This target is flodavoxin from *Fusobacterium ulcerans*, and the binder is a minibinder of 65 residues.

Target sequence: MKKLLLTLSFFLFTFSAFSTDNKPLTIYFSHTGNTEKVAEVIQKETGADIFRIETEKPYPRSYRETTEIVQEEFNKKYYPPLKISKLDSLSSYNTVFIGYPIWWGTMPMAVQNFIKQNNFEGKKIIPFCTHGGSEFGRSITELKEIASGADVLDNGFETRNAGSARTEEEIKRWIKSTL

Starting binder sequence: GMAELLDFVQRVAAFAPPGPEEIEELAEMFRALSPEEQEQVRATMREKLGPDVFRKVMRRARAGA

Folding the sequences together gives this model.
């Protein structure tokens, strides 16, 4: 009886040690800083670690040129090379925010490229995006397809107007209702 | 002209949020229209850009007049 109680106690203690703090990770891509502003508010409110997806070749500063390059990337199914394609530390996180601009109705090919090269199985994925009017578009559906085995939330955060005080308050309320 | 402005408006609505340079460009294109043309496009611009971006474009258009 004492031996069984000690064994059970040890098992519960060991289980508790493995299930301690789940600091979130924020993974994002941002070209003009709008998505980055949302990621910064998430970091301030949650203490999340941050990882920025970066392409080897940056997109041009010109908005019009960027729209044209991106359209061609989608047409050709071209995955731009990434500066860092695999994040070894990802295994340490159970909750991951994933943020991107909406480009032609979905997430950038760079974001798809990163997700396909990393293991999100068993993780909770909380999407956020910045857009000109598309909201999430097709991106949540596509995210569920490429991050198979993850729990992708349908109710992410979308905004047309990053960086305002009003948007900052909206993000804070969304975090409280989501975590 | 009007067609060029509305094409850019639709591009913005389908892509990322516009920055100050895109707002300035939209405002310049709008200013270049006749008053009749400006009235014809206002509702579509407000719908596609949303109220906040539309307000910024209109404010910038008045400031550059």

Every structure and every effect described here was worked out by computer from modelled interfaces; none was measured in an experiment.

### Design 1: A16D

Q: The starting binder is the current lead. A16 sits in the loop after the binder's first helix. What happens when this small, nonpolar residue becomes an acid, A16D?

A: The change is predicted to diminish binding, so the starting binder remains the current lead. A16 uses its backbone to hydrogen-bond target residues Y63 and I102. D16 keeps both bonds, adds hydrogen bonds to target T32, N34 and T130, and touches P101. Elsewhere, binder R11 loses its contact with target T67, while P17 gains one with R160. On paper this is a richer interface, so the contacts don't explain the result.

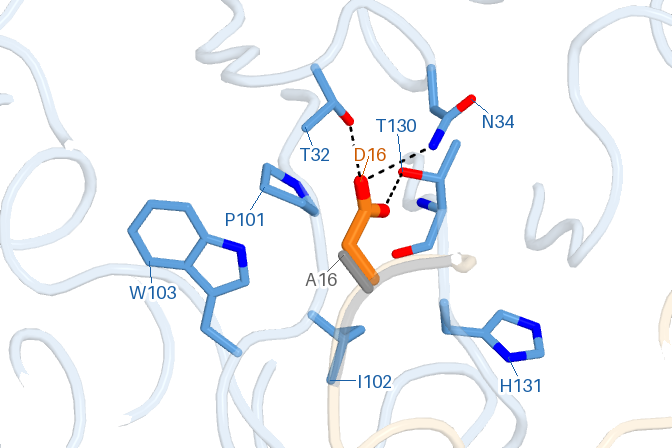
A16D in close-up, with the old side chain gray, the new one orange and target residues including T32, N34, P101 and T130 blue. Throughout, dashed lines are the polar contacts of just the one model drawn; the description keeps to bonds found in a majority of the models.

### Design 2: A13H/P17Q/D52E

Q: Three changes go onto the current lead: A13H near the end of helix 1, P17Q in the loop that follows, and D52E in helix 4. What do they do together?

A: Binding is predicted to be diminished by a large margin, and the lead stays put. In the lead, the backbone of A13 bonds to target G133 and S134, P17 rests against N34, T130 and H131, and D52 lies at the edge of N161. The model finds no trustworthy placement for the new binder, so no new contacts can be read. Which change is to blame stays open.

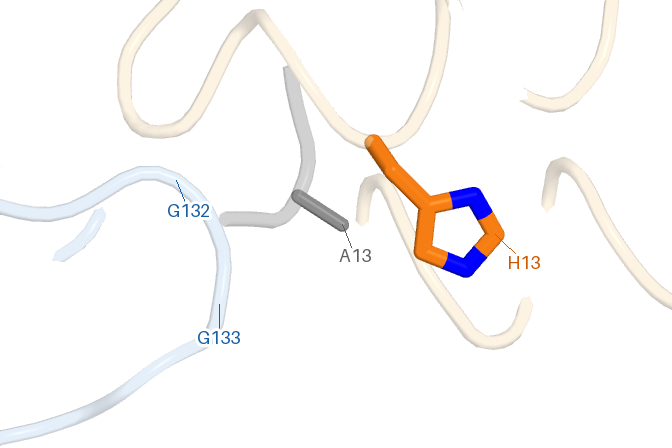
A13H laid onto the earlier design's pose, near target residues G132 and G133.

### Design 3: F8E/F15Y/E21L

Q: Now the current lead takes F8E in helix 1, F15Y in the following loop and E21L in helix 2. How does this trio fare?

A: It is predicted to diminish binding greatly, and is not carried forward. F8 lies against target Y63 and R64. F15 reaches Y63, T66, T67, V70, W103 and W104, and its backbone bonds to G132. E21 forms a salt bridge with target R61. The variant has no reliable modelled pose. One plausible inference is that leucine, being uncharged, cannot replace that salt bridge, but the three effects cannot be separated.

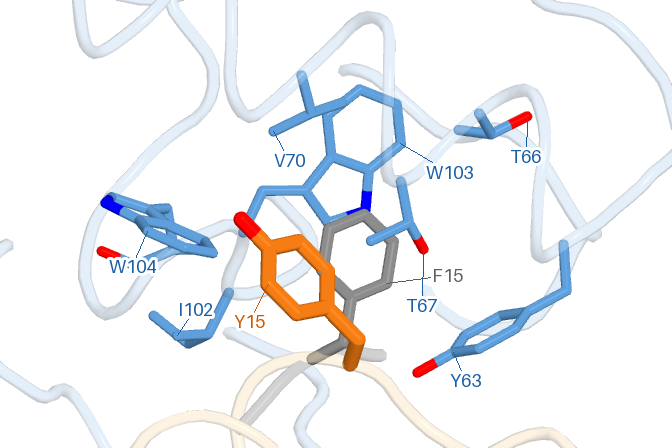
F15Y in close-up, among target residues Y63, T66, T67, V70, W103 and W104.

### Design 4: P18Y

Q: P18 is a loop residue at the margin of target Y63. What if a large aromatic takes its place, P18Y, on the current lead?

A: A large drop in binding is predicted, and the lead is unchanged. Y18 does gain a real contact with target Y63, and binder R11 and F15 form new backbone hydrogen bonds to that same residue. The losses lie nearby: F15's backbone bond to G132, A16's backbone bond to Y63, and P17's contact with H131. The bulk of tyrosine may disturb the loop's original fit, costing more than the new contact returns.

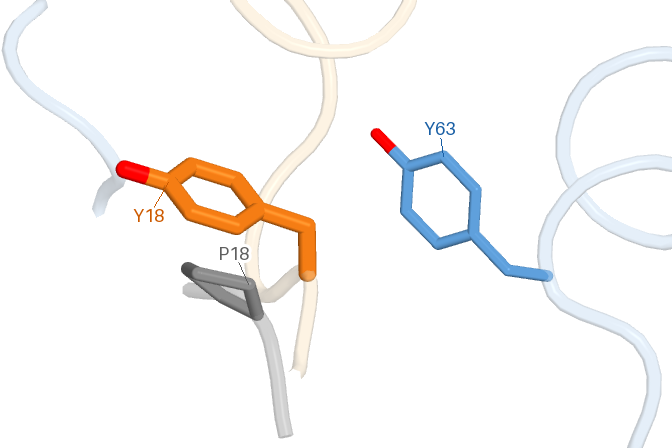
P18Y in close-up, beside target residue Y63.

### Design 5: A13H/A16D/A65S

Q: A16D returns, this time joined by A13H in helix 1 and A65S at the binder's far end. Does the company matter to the current lead?

A: This combination is predicted to boost binding, and it becomes the current lead. H13 keeps the backbone bonds to target G133 and S134, and also touches G133. D16 again bonds to T32, N34 and T130 while holding Y63 and I102 through its backbone. S65, like A65, has no steady target contact. Since A16D alone is predicted to be harmful, the gain depends on the added changes, perhaps on H13's larger side chain, though no variant isolates it.

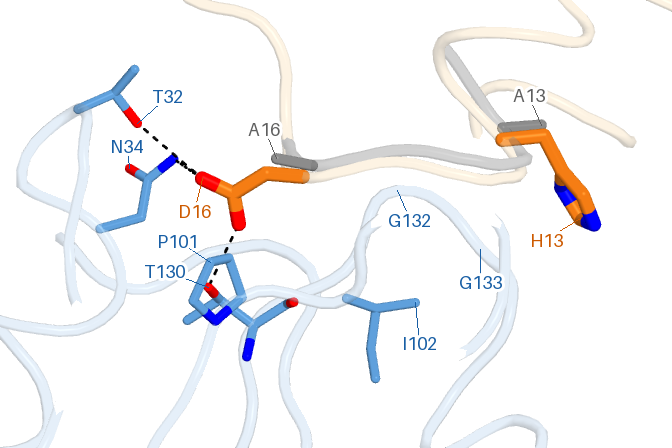
A16D and A13H in close-up, with target residues including T32, N34, T130 and G133.

### Design 6: F15L/P17E/E22D

Q: The current lead now receives F15L and P17E in the loop, plus E22D in helix 2. What follows?

A: Binding is predicted to be strongly diminished, so none of the three is kept. F15 spans target Y63, T66, T67, V70, W103 and W104. P17 touches N34, T130, H131 and R160, with a backbone bond to N34, and E22 lies against Y63. No dependable pose emerges for the variant. Leucine lacks phenylalanine's aromatic ring, which may matter beside so many aromatic target residues, but the other two changes could contribute just as well.

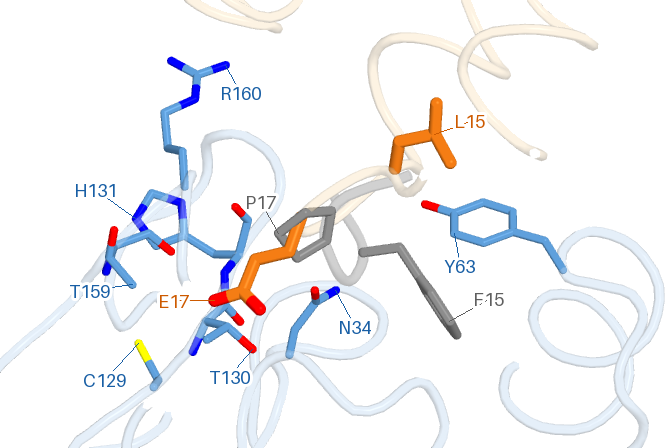
F15L and P17E laid onto the earlier design's pose, near target residues including N34, Y63, T130, H131 and R160.

### Design 7: D16F/E47Q/L49V

Q: What if the acid at loop position 16 becomes aromatic, D16F, while helix 3 takes E47Q and L49V?

A: The set is predicted to diminish binding by a wide margin, and the current lead holds. D16's hydrogen bonds to target T32, N34 and T130 vanish, as does its backbone bond to I102. F16 instead leans on H31, T32, Y63, T66 and W103. Binder R11 and A14 both lose W104. In helix 3, Q47 still only grazes R160, and V49 keeps its backbone bond there. The likeliest reason is that phenylalanine's nonpolar side chain cannot replace the acid's hydrogen bonds.

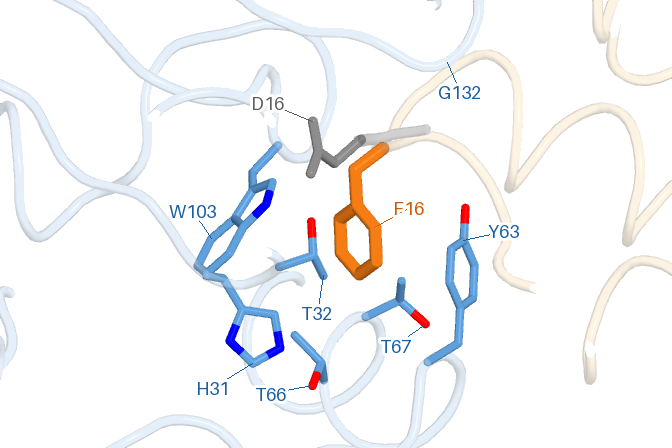
D16F in close-up, with target residues including H31, T32, Y63, T66 and W103.

### Design 8: F8L/H13A/P20E

Q: Helix 1 of the current lead takes F8L and H13A, and helix 2 takes P20E. Is anything gained?

A: No: a large loss of binding is predicted, and the lead remains. F8 lies on target Y63 and R64, H13 touches G133 and bonds through its backbone to G133 and S134, and P20 has no steady contact with the target. The variant yields no pose worth trusting. Both helix 1 changes shrink a side chain that meets the target, which may weaken the fit, though their shares cannot be told apart.

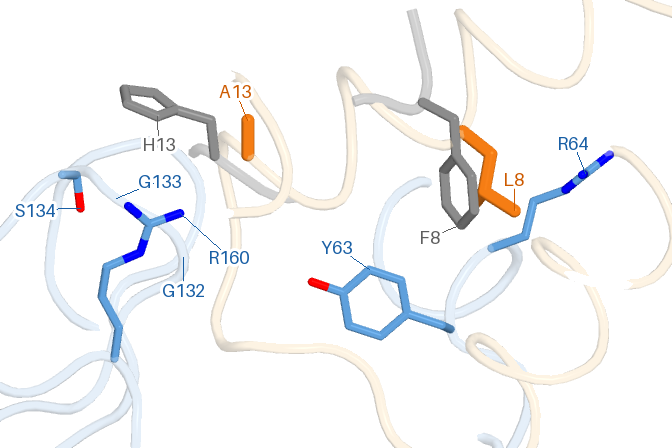
H13A and F8L in close-up, near target residues including Y63, R64, G133 and S134.

### Design 9: R11H/V12I/F15V

Q: Three neighbors change on the current lead: R11H and V12I in helix 1, and F15V in the loop. How does the interface respond?

A: Poorly, with binding predicted to be much diminished; the lead is kept. R11 hydrogen-bonds target T67 and touches W104, although it also sits near the like-charged R64. V12 meets Y63, and F15 covers its broad patch from Y63 to W104. The model cannot place the variant with confidence. Valine is smaller than phenylalanine and has no ring, so it may fill that patch badly, but R11H and V12I are confounded with it.

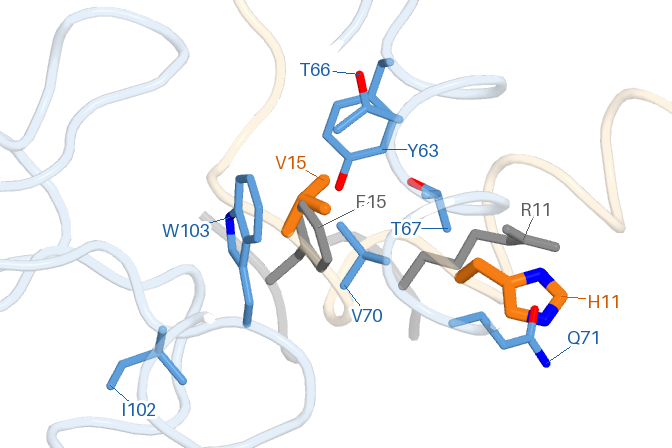
F15V and R11H in close-up, with target residues including Y63, T66, T67, V70 and W103.

### Design 10: A14N

Q: A14 is at the end of helix 1, beside target W104. What does a polar side chain do here, as A14N on the current lead?

A: This single change is predicted to boost binding, and N14 joins the current lead. The listed contacts are the same before and after: the residue's backbone bonds to target W104 and G105, and it still rests against W104. Asparagine is larger and more polar than alanine, but the contacts give no clear reason for the gain.

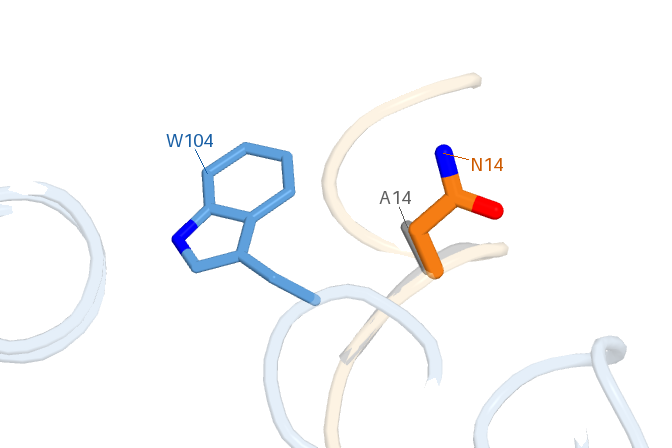
A14N in close-up, beside target residue W104.

### Design 11: P17Q

Q: P17Q appeared earlier within a trio. What does it do by itself on the current lead?

A: Alone, it is predicted to diminish binding greatly, and P17 stays. The proline touches target N34, T130, H131 and R160. With glutamine there, no confident placement is found, so its new contacts are unknown. Glutamine is polar and proline is not, which may unsettle this spot, but that is only a tentative reading.

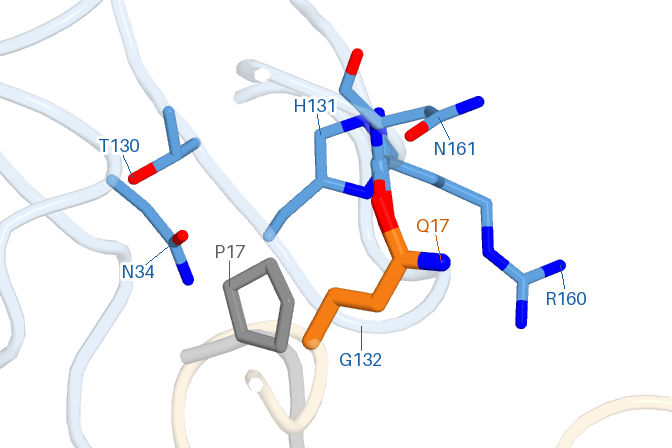
P17Q in close-up, with target residues including N34, T130, H131 and R160.

### Design 12: H13T/D16Y/E25Y

Q: The current lead takes H13T in helix 1, D16Y in the loop and E25Y in helix 2. What is the combined effect?

A: Binding is predicted to fall far, and the lead is unaltered. T13 keeps a backbone bond to target S134 but loses G133. Y16 gives up D16's side-chain hydrogen bonds to T32, N34 and T130, and lies on H31, T32, Y63, T66 and W103 instead. Y25 has no steady contact, where E25 makes a salt bridge with R64. Binder R11 also loses its salt bridge with E68. Lost charge pairing is a reasonable explanation, shared among changes that cannot be untangled.

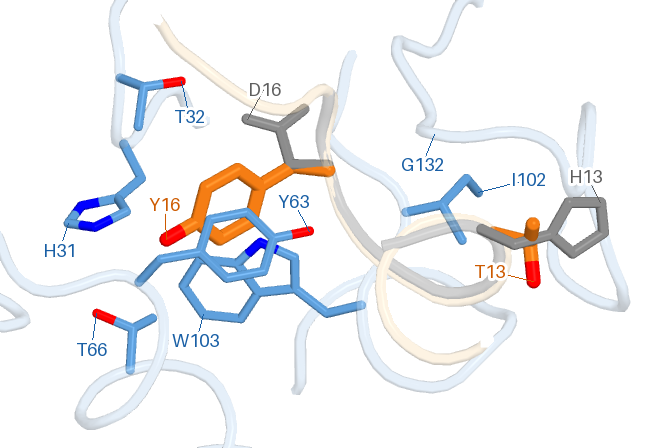
D16Y and H13T in close-up, near target residues including H31, T32, Y63, T66 and W103.

### Design 13: F8P/R11W/E22Q

Q: What happens when the current lead takes F8P and R11W in helix 1 together with E22Q in helix 2?

A: A large decrease in binding is predicted, so the lead carries on. P8 still meets target Y63 and R64, and Q22 keeps Y63 while its side chain gains a hydrogen bond to the backbone of R61. W11 touches T67, Q71 and W104, but R11's hydrogen bond to T67 and salt bridge with E68 are gone. Tryptophan has no positive charge to offer E68, a likely part of the cost, though not a proven one.

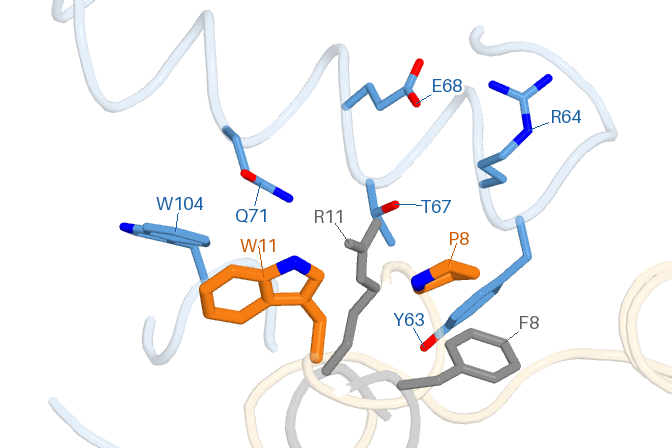
R11W and F8P in close-up, with target residues including Y63, R64, T67, E68 and W104.

### Design 14: P17S

Q: Loop position 17 comes up again. Does a small polar residue, P17S, suit the current lead?

A: It is predicted to diminish binding by a large margin, and P17 is retained. The proline's contacts with target N34, T130, H131 and R160 have no reliable counterpart, because the variant has no trustworthy pose. Serine is smaller and more polar, so it may cover those residues less well.

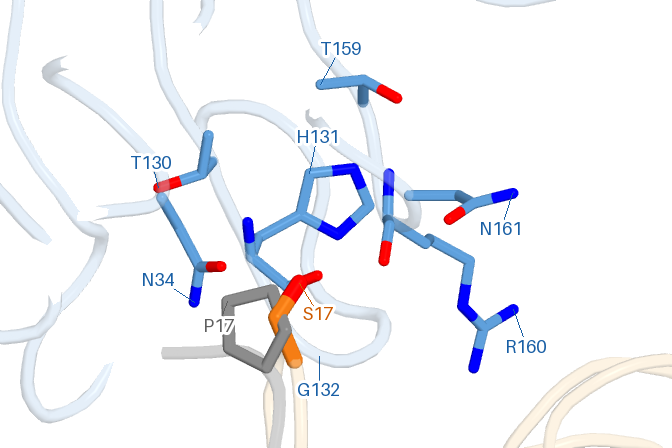
P17S laid onto the earlier design's pose, near target residues including N34, T130, H131 and R160.

### Design 15: M2V/P17Q/D52E

Q: P17Q is tried once more on the current lead, now with M2V in helix 1 and D52E in helix 4. Does the outcome shift?

A: Together, the changes are predicted to boost binding, and they form the new lead. Q17's side chain hydrogen-bonds the backbone of target N161 and A162, and the residue touches N34 and R160 but no longer T130 or H131. E52 now makes a fuller contact with N161, while V2, like M2, has none that is steady. D16 loses its hydrogen bond to T32. Glutamine's polar side chain suits those backbone bonds, yet P17Q alone fares badly, so the gain cannot be credited to it.

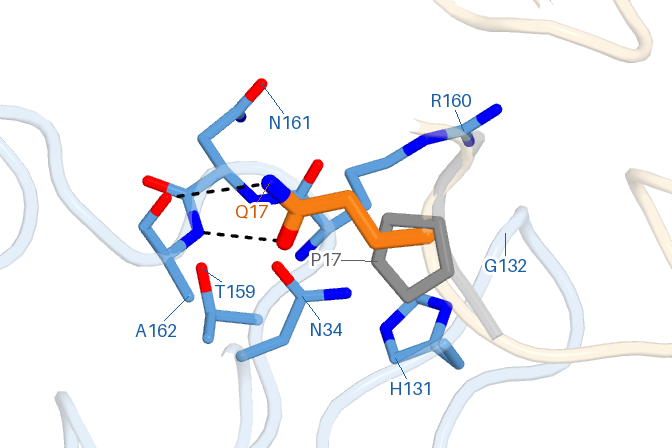
P17Q in close-up, with target residues including N34, R160, N161 and A162.

### The overall best

The last lead, carrying M2V/A13H/A14N/A16D/P17Q/D52E/A65S, is the best overall, and is predicted to bind far better than the starting binder.

Final binder sequence: GVAELLDFVQRVHNFDQPGPEEIEELAEMFRALSPEEQEQVRATMREKLGPEVFRKVMRRARAGS

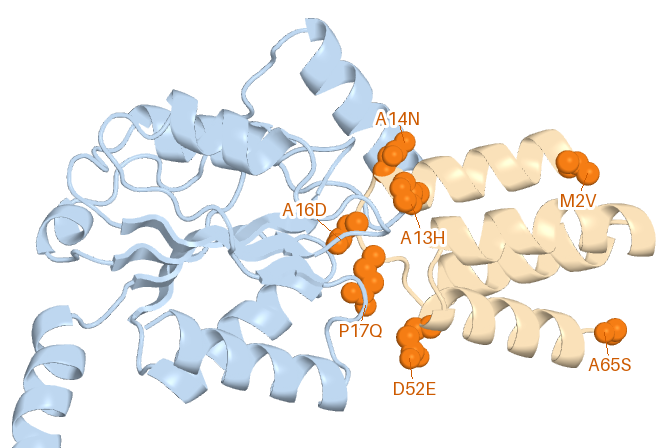
The whole final complex, with the target pale blue, the binder pale orange and the side chains that differ from the start shown as orange spheres.

### What this target wants from a binder

Q: Which positions carry the interface, and what does each need?

A: The predictions favor a large aromatic at F15, set among target Y63, T66, T67, V70, W103 and W104, and another at F8, against Y63 and R64. Every replacement tried at either position comes with a large predicted loss, though always alongside other changes. R11 looks best left positive, near target E68, and E25 negative, facing R64; again, neither is tested alone.

At position 16, an acid that hydrogen-bonds N34 and T130 is favored over an aromatic, but only in the right company, since A16D alone is predicted to hurt. Histidine at 13 appears in every lead from the fifth design on, without being isolated. Asparagine at 14 has the clearest support, because it is predicted to help by itself.

Position 17 depends on context: glutamine and serine each fail alone, yet glutamine succeeds beside M2V and D52E. The predictions also advise against tyrosine at P18, where a new contact comes with lost backbone bonds. The broader lesson is to judge a change by what it displaces as well as by what it touches.